Mutating a minibinder against a DUF2004 domain-containing protein

The target was a DUF2004 domain-containing protein from Dactylosporangium.

Target sequence: MTSNVWETTIECAGRTVAVDLWFNDAPPDAAAQDRVARFTADADEFDRAARRAIREDPVLGEYLEHHVDDLGEEPSDEETFLRRLHLVRIGLYPGEPDRCACFDYTTGRDVTDCLVAVRFDARGAVTGLAMES

Starting binder sequence: MPEKTREEREREVRRFATLLRILFEIFAKFARIGEENRGNREIYDEAVRQMDGLLAFFNSYAERPPPEVRELADELSREAEELYRRVRG

Co-folded model of the target and the binder:
């Protein structure tokens, strides 16, 4: 079974965001198609949900203590970090209903330097959050 | 039995049109790559392989469009067929 990745962009939160769509050789079923459509057409809604999950994550303070240099010369509080944080990539995995979308965030300009990843399930609920060191 | 609200219907139509246009845009990108690289077998063959996969997804998704976007789906299907024919010769 050969996996394929299709790359495109969408506009989300006033920014151009990369989208990676992963599929097998066969087209996804109707439910999987609807999930892809929802996460792309309603990306602003999911960006807001992801940002709320990041703000509410109990380890955010400890993470910031370890990554102050990534935020510049000045010490950063949670509000400054969250204000600089922006979505750079959406990964869509329509064949995986438990983790069908991943929203990747950074404070930098390089789209390959993801600092925070937020995962969604098929219901649109946040099911995972990873802060990279 | 309750009918879908106007708002619910409008969201479904918007979602359908959004993904349909995304699939077409990716397909058209590979069509351009194929046309521009006819002399490079490796790049050309990969572009055609991607077009085949995208066309399969597109046709599956566009099989039963909402009535509000049937004309869009038909138009993009015709454009995709034209691009495919142009690339494959």
């Amino acid at each position: 079974m050969t996996s394929n990745v299709w790359e495109t962009t969408i506009e989300c939160a006033g920014r151009t965001v990369a989208v990676d769509l992963w599929f097998n050789d066969a087209p996804p079923d109707a439910a999987a198609q609807d999930r892809v459509a929802r996460f792309t057409a309603d990306a602003d809604e999911f960006d807001r949900a992801a940002r709320r999950a990041i703000r509410e994550d109990p380890v955010l303070g400890e993470y910031l203590e370890h990554h102050v240099d990534d935020l510049g010369e000045e010490p950063s509080d949670e509000e400054t970090f969250l204000r600089r944080l922006h979505l750079v990539r959406i990964g869509l995995y329509p064949g995986e209903p438990d983790r069908c979308a991943c929203f990747d965030y950074t404070t930098g300009r390089d789209v390959t330097d993801c600092l925070v990843a937020v995962r969604f399930d098929a219901r649109g609920a946040v099911t995972g959050l990873a802060m990279e060191s | 039995m309750p009918e879908k609200t106007r708002e619910e219907r409008e969201r479904e139509v918007r979602r359908f049109a959004t993904l349909l246009r995304i699939l077409f845009e990716i397909f058209a990108k590979f069509a351009r790559i194929g046309e521009e690289n006819r002399g490079n077998r490796e790049i050309y063959d990969e572009a055609v392989r991607q077009m085949d996969g995208l066309l399969a997804f597109f046709n599956s998704y566009a099989e039963r469009p909402p009535p509000e976007v049937r004309e869009l789906a038909d138009e993009l299907s015709r454009e995709a067929e034209e691009l495919y024919r142009r690339v494959r010769g």

All structures and changes in binding described here were predicted, and none was measured.

The first variant was E3R+R15E+Y61F. In the binder, the loop residue Glu3 had no steady target contact, and Tyr61 on helix 2 rested against target Gln33. Arg15 on helix 1 lay along target Ala37, Arg38 and Ala41 and formed a salt bridge with Asp42. Predicted binding fell far below that of the starting design, which remained the running best. The variant could not be placed reliably on the target. Charge reversal beside Asp42 was a plausible cause, though the mutations were not separated.

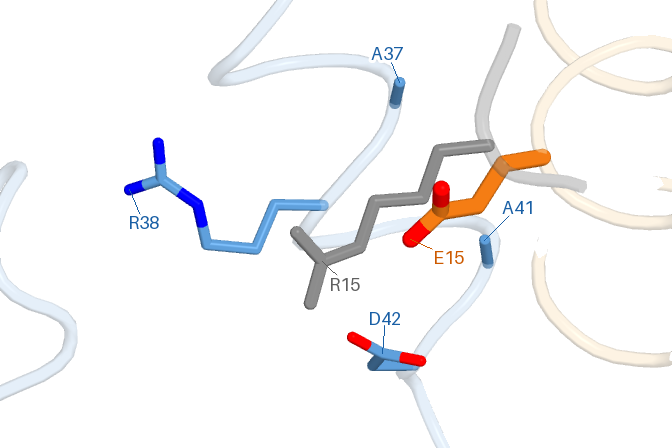
R15E near target Ala37, Arg38, Ala41 and Asp42, with the old side chain gray, the new one orange and target residues blue. In every panel, a dashed line is a polar contact in that particular model; the discussion ignores those that don't recur across predictions.

R15Y+T18V+F57W changed binder Arg15 along with Thr18, which touched target Thr40 and Ala41, and Phe57, which touched Trp6, Pro28 and Gln33. Once these mutations were made, the modelled interaction was severely undermined. No dependable binding position emerged. Losing the Arg15 charge or crowding the Phe57 site could have contributed.

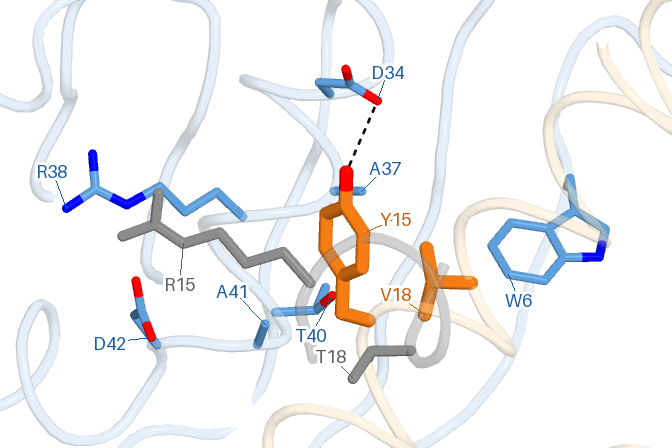
R15Y and T18V, with target residues including Ala37, Thr40, Ala41 and Asp42.

Q50A+A56Q+F57Y altered binder helix 2, where Gln50 hydrogen-bonded to target Trp6, Ala56 grazed Pro27, and Phe57 met Trp6, Pro28 and Gln33. Bearing these substitutions, the binder was predicted to bind much less strongly. Gln56 and Tyr57 kept their predecessors' contacts, but Ala50 had no steady partner, pointing tentatively to the lost hydrogen bond.

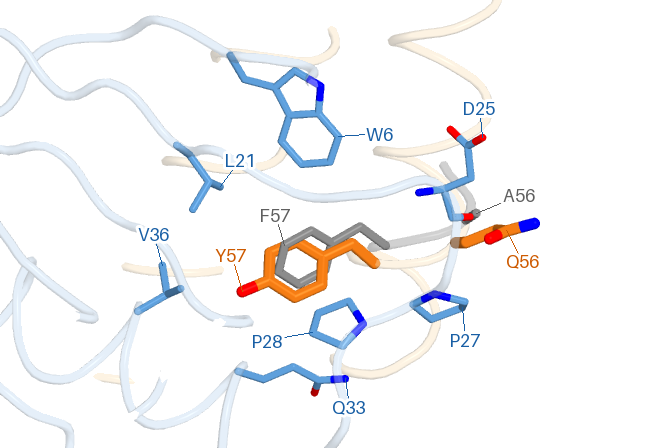
F57Y and A56Q, with target residues including Trp6, Pro27, Pro28 and Gln33.

T18W enlarged binder Thr18, next to Thr40 and Ala41 on a target helix. With tryptophan there, affinity was expected to fall. Trp18 kept both contacts and also reached Ile10 on a target strand, so the contacts did not explain the loss. The rigid ring may have fitted awkwardly.

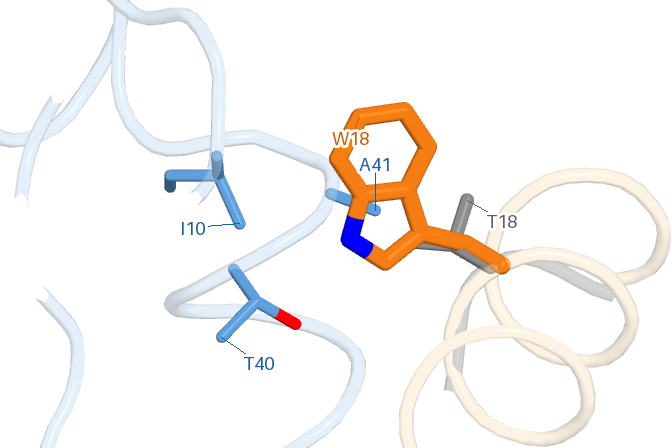
T18W beside target Ile10, Thr40 and Ala41.

Y61F removed the hydroxyl from binder Tyr61, which lay against target Gln33. In predicted binding, this made the binder inferior to the running best. Phe61 still met Gln33, as binder Leu19 now did, and binder Glu25 gained a hydrogen bond to target Thr8. Binder Ser60, however, lost its hydrogen bond to Gln33, which may have outweighed the gains.

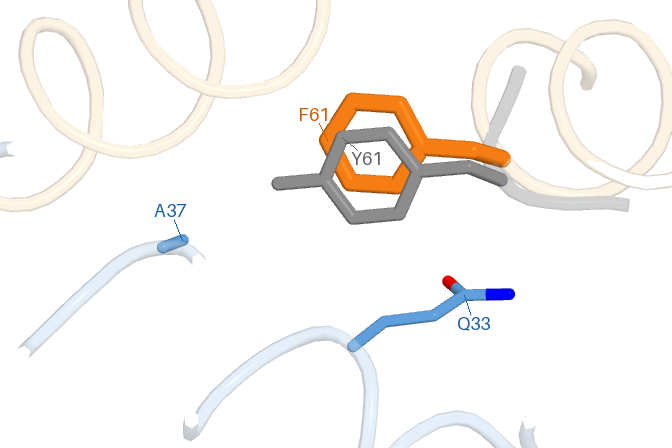
Y61F beside target Gln33 and Ala37.

T18K+G53L+Y61F combined mutations at binder Thr18, beside target Thr40 and Ala41, at Gly53, which only brushed Trp6, and at Tyr61, against Gln33. Per the model, binding moved upward, and this variant became the running best. Lys18 added a contact with target Ile10, Leu53 reached Phe23, and binder Phe30 now met Trp6. The other shifts seen with Y61F alone recurred.

Since Y61F had been unfavorable by itself, the gain probably involved one or both of the other mutations. Lysine can lay its flexible carbon chain along a surface, while leucine supplies nonpolar bulk and suits a helix better than glycine.

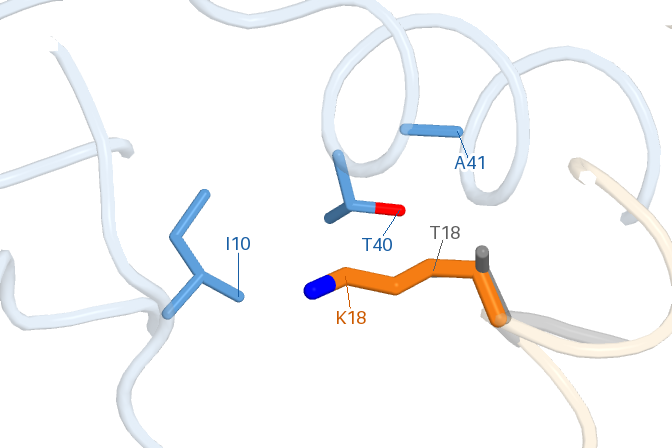
T18K beside target Ile10, Thr40 and Ala41.

R15E reversed the charge of binder Arg15, which paired with target Asp42 but also sat near the like-charged Arg38. Once this mutation was made, the predicted interaction was greatly weakened. The binder no longer had a reliable placement. Although glutamate might have complemented Arg38, the pairing with Asp42 apparently mattered more.

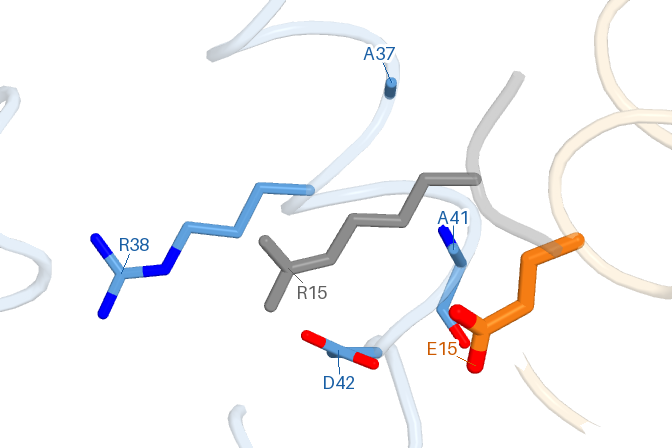
R15E near target Ala37, Arg38, Ala41 and Asp42.

L54A shortened binder Leu54, a helix 2 residue lying against target Trp6. Bearing this substitution, the binder was computed to bind far less strongly. Ala54 still touched Trp6 and binder Leu53 joined it, while binder Ile26 lost contact with target Thr8. These small shifts did not account for so large a drop.

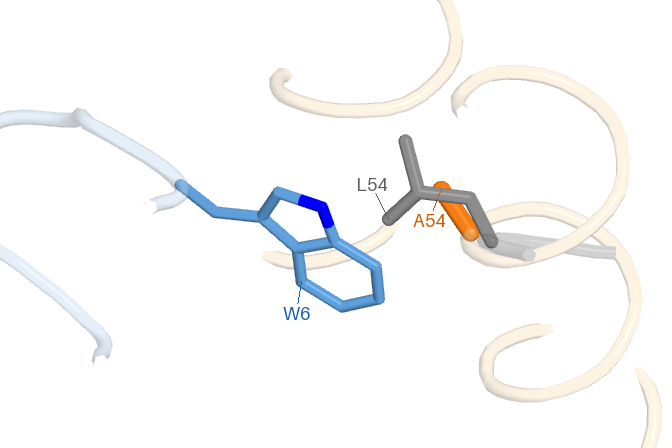
L54A beside target Trp6.

Q50A removed the amide of binder Gln50, which in the running best hydrogen-bonded to target Asn4 and Trp6. With alanine in its place, affinity was expected to fall sharply. Ala50 only skimmed Trp6. Binder Leu53 gained contact with that ring, but Leu23 lost it, and Arg49 lost its hydrogen bond to Asn4. Gln50 thus appeared to anchor the binder to this strand, consistent with the earlier variant containing Q50A.

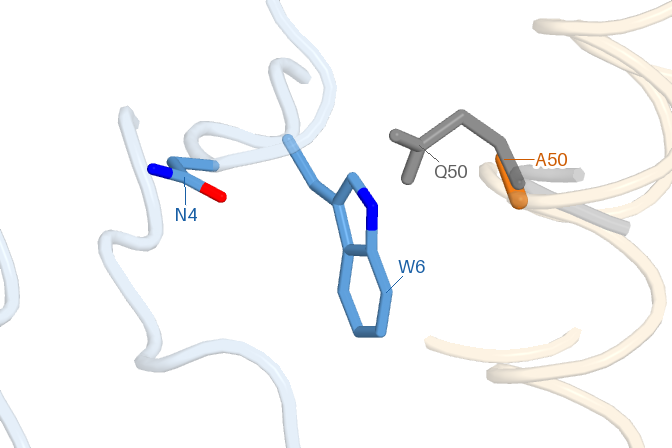
Q50A beside target Asn4 and Trp6.

E3R+R15E swapped the charges of binder Glu3, which had no lasting target contact, and Arg15, the partner of target Asp42. In terms of predicted binding, the pair made the binder far inferior to the running best. Its position on the target was again uncertain. Arg3 preserved the net charge that R15E alone had shifted, yet gave no rescue, suggesting that the location of the charge mattered.

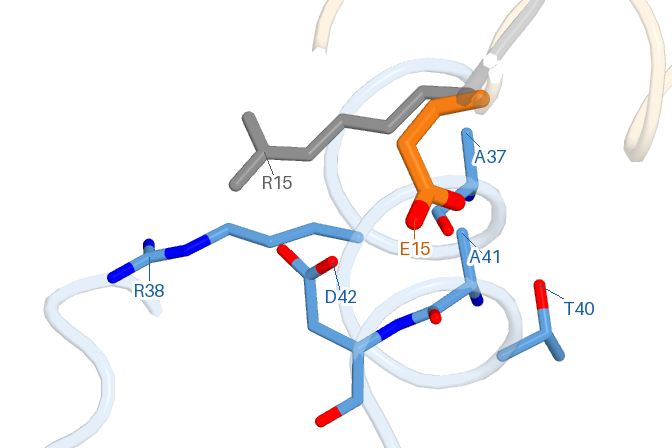
R15E laid onto the earlier design's pose, with target Ala37, Arg38, Thr40, Ala41 and Asp42.

R49E+L53T changed binder Arg49, hydrogen-bonded to target Asn4, and Leu53, which touched Phe23. Per the model, binding moved downward. Glu49 had no steady partner, and Thr53 touched Trp6 instead of Phe23. Either loss could have been responsible, and glutamate may also have been unwelcome near target Asp25.

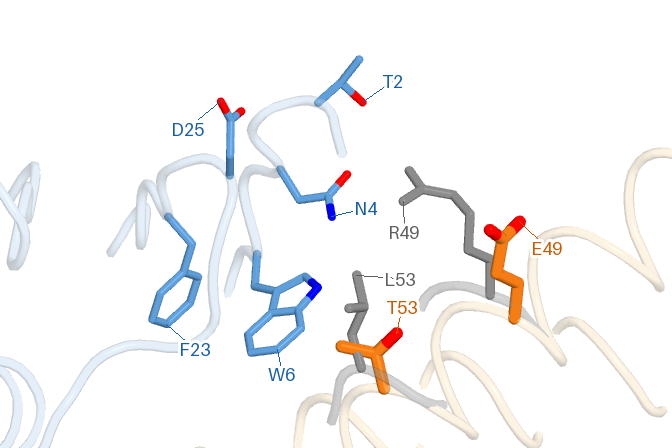
L53T and R49E, with target Thr2, Asn4, Trp6, Phe23 and Asp25.

L19V+K29E altered binder helix 1, where Leu19 covered target Gln33, Val36 and Ala37, and Lys29 hydrogen-bonded to the backbone of Glu7. Once both were made, the modelled interaction was undermined. The shorter Val19 reached only Ala37, and Glu29, unable to donate a side-chain hydrogen bond, lost touch with the target. Both losses may have counted.

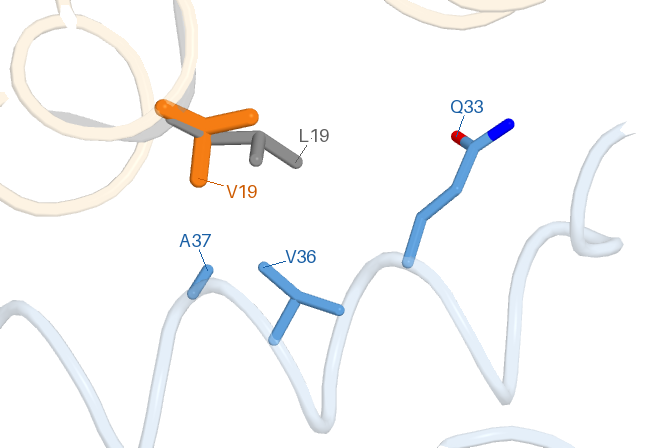
L19V beside target Gln33, Val36 and Ala37.

R15F put an aromatic ring in place of binder Arg15, which ran along the target helix and paired with Asp42. Bearing this substitution, the binder was predicted to bind far less strongly. No trustworthy arrangement of the complex was found. Phenylalanine brought no negative charge, so repulsion could not explain every loss here. The arginine itself, probably through its salt bridge, seemed necessary.

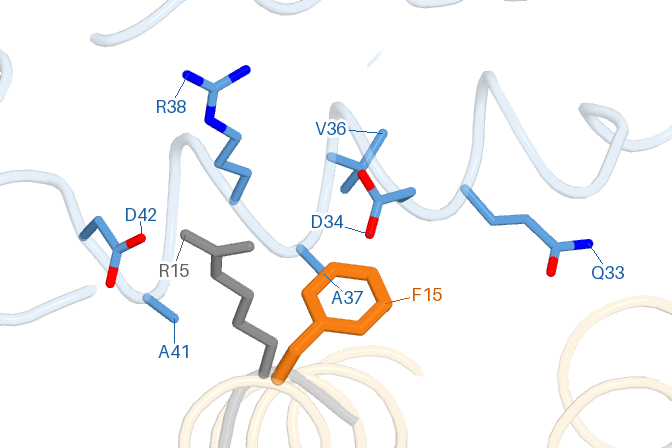
R15F laid onto the earlier design's pose, with target residues including Ala37, Arg38, Ala41 and Asp42.

E3R reversed the charge of binder Glu3, the loop residue without a regular target partner. With this mutation alone, affinity was expected to hold about steady, and the running best was retained. Arg3 likewise made no steady contact, supporting the inference that R15E had caused the loss in E3R+R15E.

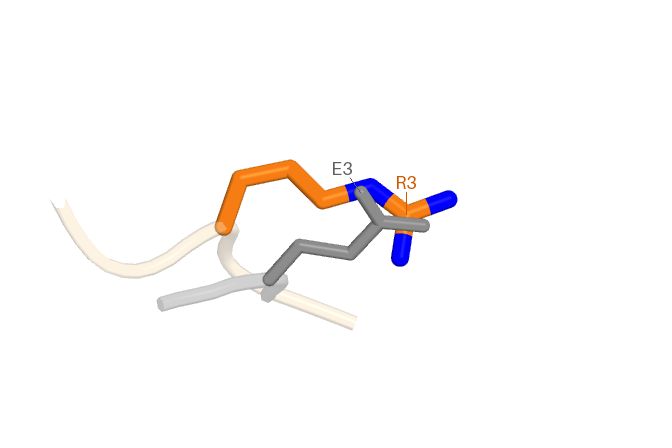
E3R, with no target residue close enough to be drawn.

F16H+A80M changed binder Phe16 on helix 1 and Ala80 on helix 3, neither in steady contact with the target. In predicted binding, the pair made the binder superior to the running best, and both were carried forward. Neither new residue engaged the target, but binder Ser60 regained its hydrogen bond to target Gln33 while Leu19 lost contact with that residue. The effect was presumably indirect, perhaps an adjustment of the binder's helices, and could not be assigned to either mutation.

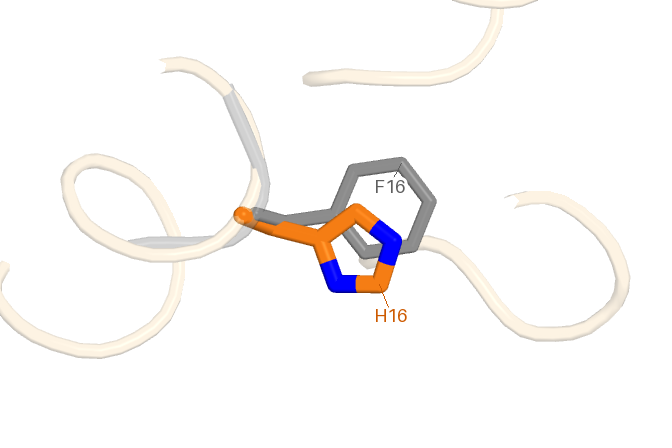
F16H, with no target residue close enough to be drawn.

R11K+I22T+I26L changed binder helix 1, where Arg11 grazed target Asp42, Ile22 rested on Thr40, and Ile26 met Trp6 and Thr8. Per the model, binding moved downward. Lys11 formed a salt bridge with target Glu45, and binder Arg14 gained a hydrogen bond to the Ala41 backbone. However, Thr22 left Thr40 and merely brushed Thr8, Leu26 kept only Trp6, and binder Leu23 lost Trp6. Poorer nonpolar packing probably outweighed the polar gains.

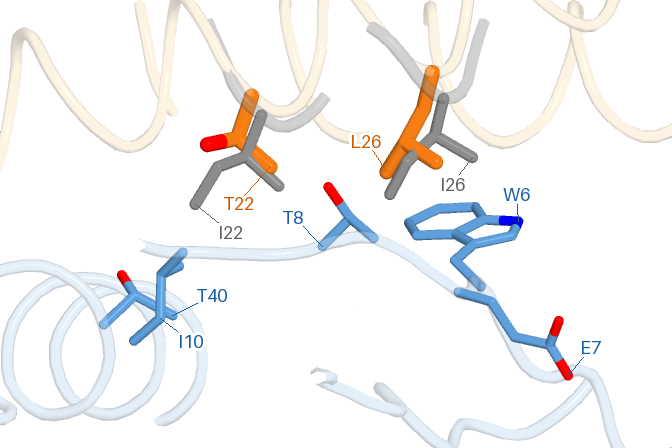
I26L and I22T, with target Trp6, Glu7, Thr8, Ile10 and Thr40.

L54A again shortened binder Leu54 beside target Trp6, now in a binder carrying His16 and Met80. Once it was made, the predicted interaction was strengthened, and the variant became the running best. As before, Ala54 kept its contact with Trp6 and binder Ile26 lost Thr8, but this time binder Leu53 gained target Ala26. The smaller side chain may have let helix 2 settle toward that loop. The contacts did not fully explain the reversal, but the same mutation had been strongly unfavorable without F16H+A80M, so its effect appeared to depend on that background.

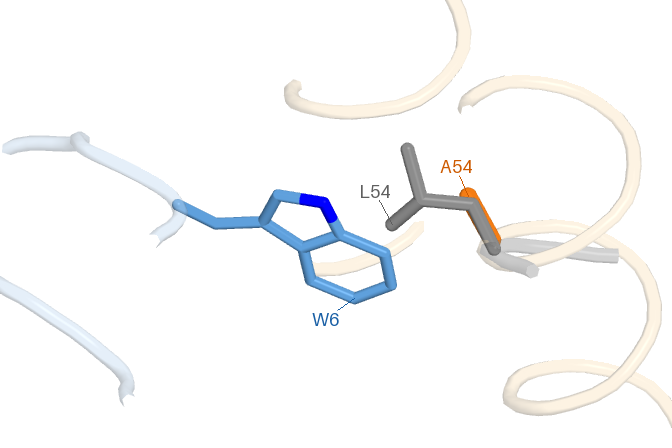
L54A beside target Trp6.

This was the best design overall. It carried F16H+T18K+G53L+L54A+Y61F+A80M and was predicted to bind far better than the starting binder, with a confidently modelled interface.

Final binder sequence: MPEKTREEREREVRRHAKLLRILFEIFAKFARIGEENRGNREIYDEAVRQMDLALAFFNSFAERPPPEVRELADELSREMEELYRRVRG

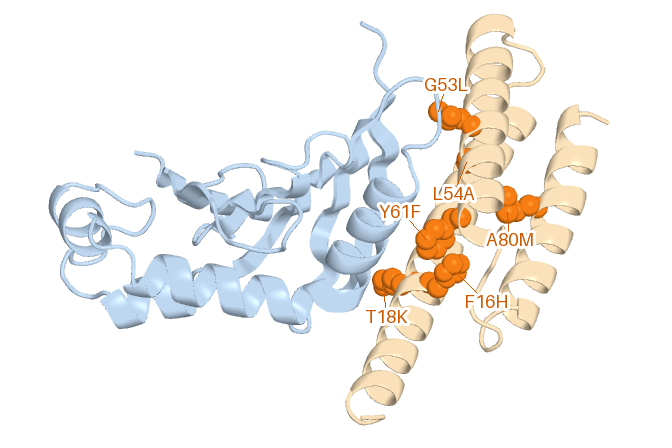
The final complex, with the target pale blue, the binder pale orange and side chains that differ from the start as orange spheres.

Along the target's helical surface, the predictions favored binder Arg15 paired with Asp42, which Arg14 also engaged. They favored leucine at binder position 19 against target Val36 and Ala37, isoleucine at 22 against Thr40, and flexible lysine at 18 across Ile10, Thr40 and Ala41, although these preferences came from combined mutations.

At the target's strands and adjoining loop, the predictions favored Gln50 hydrogen-bonding to Asn4 and Trp6, with nonpolar binder side chains around Trp6: Ile26, Phe30, Leu53, Ala54 and Phe57. Leu53 also reached Phe23 and Ala26. At the edges, binder Arg49 met target Asn4 and Asp25, Lys29 met the Glu7 backbone, and Ser60 and Phe61 met Gln33.

The predictions argued most clearly against replacing Arg15 or truncating Gln50, and also against tryptophan at 18. Variants that shortened the side chains at 19, 22 or 53, or made 29 or 49 acidic, fared worse, though those changes were never isolated. Alanine at 54 was favored only alongside His16 and Met80, and phenylalanine at 61 only in combination with Lys18 and Leu53.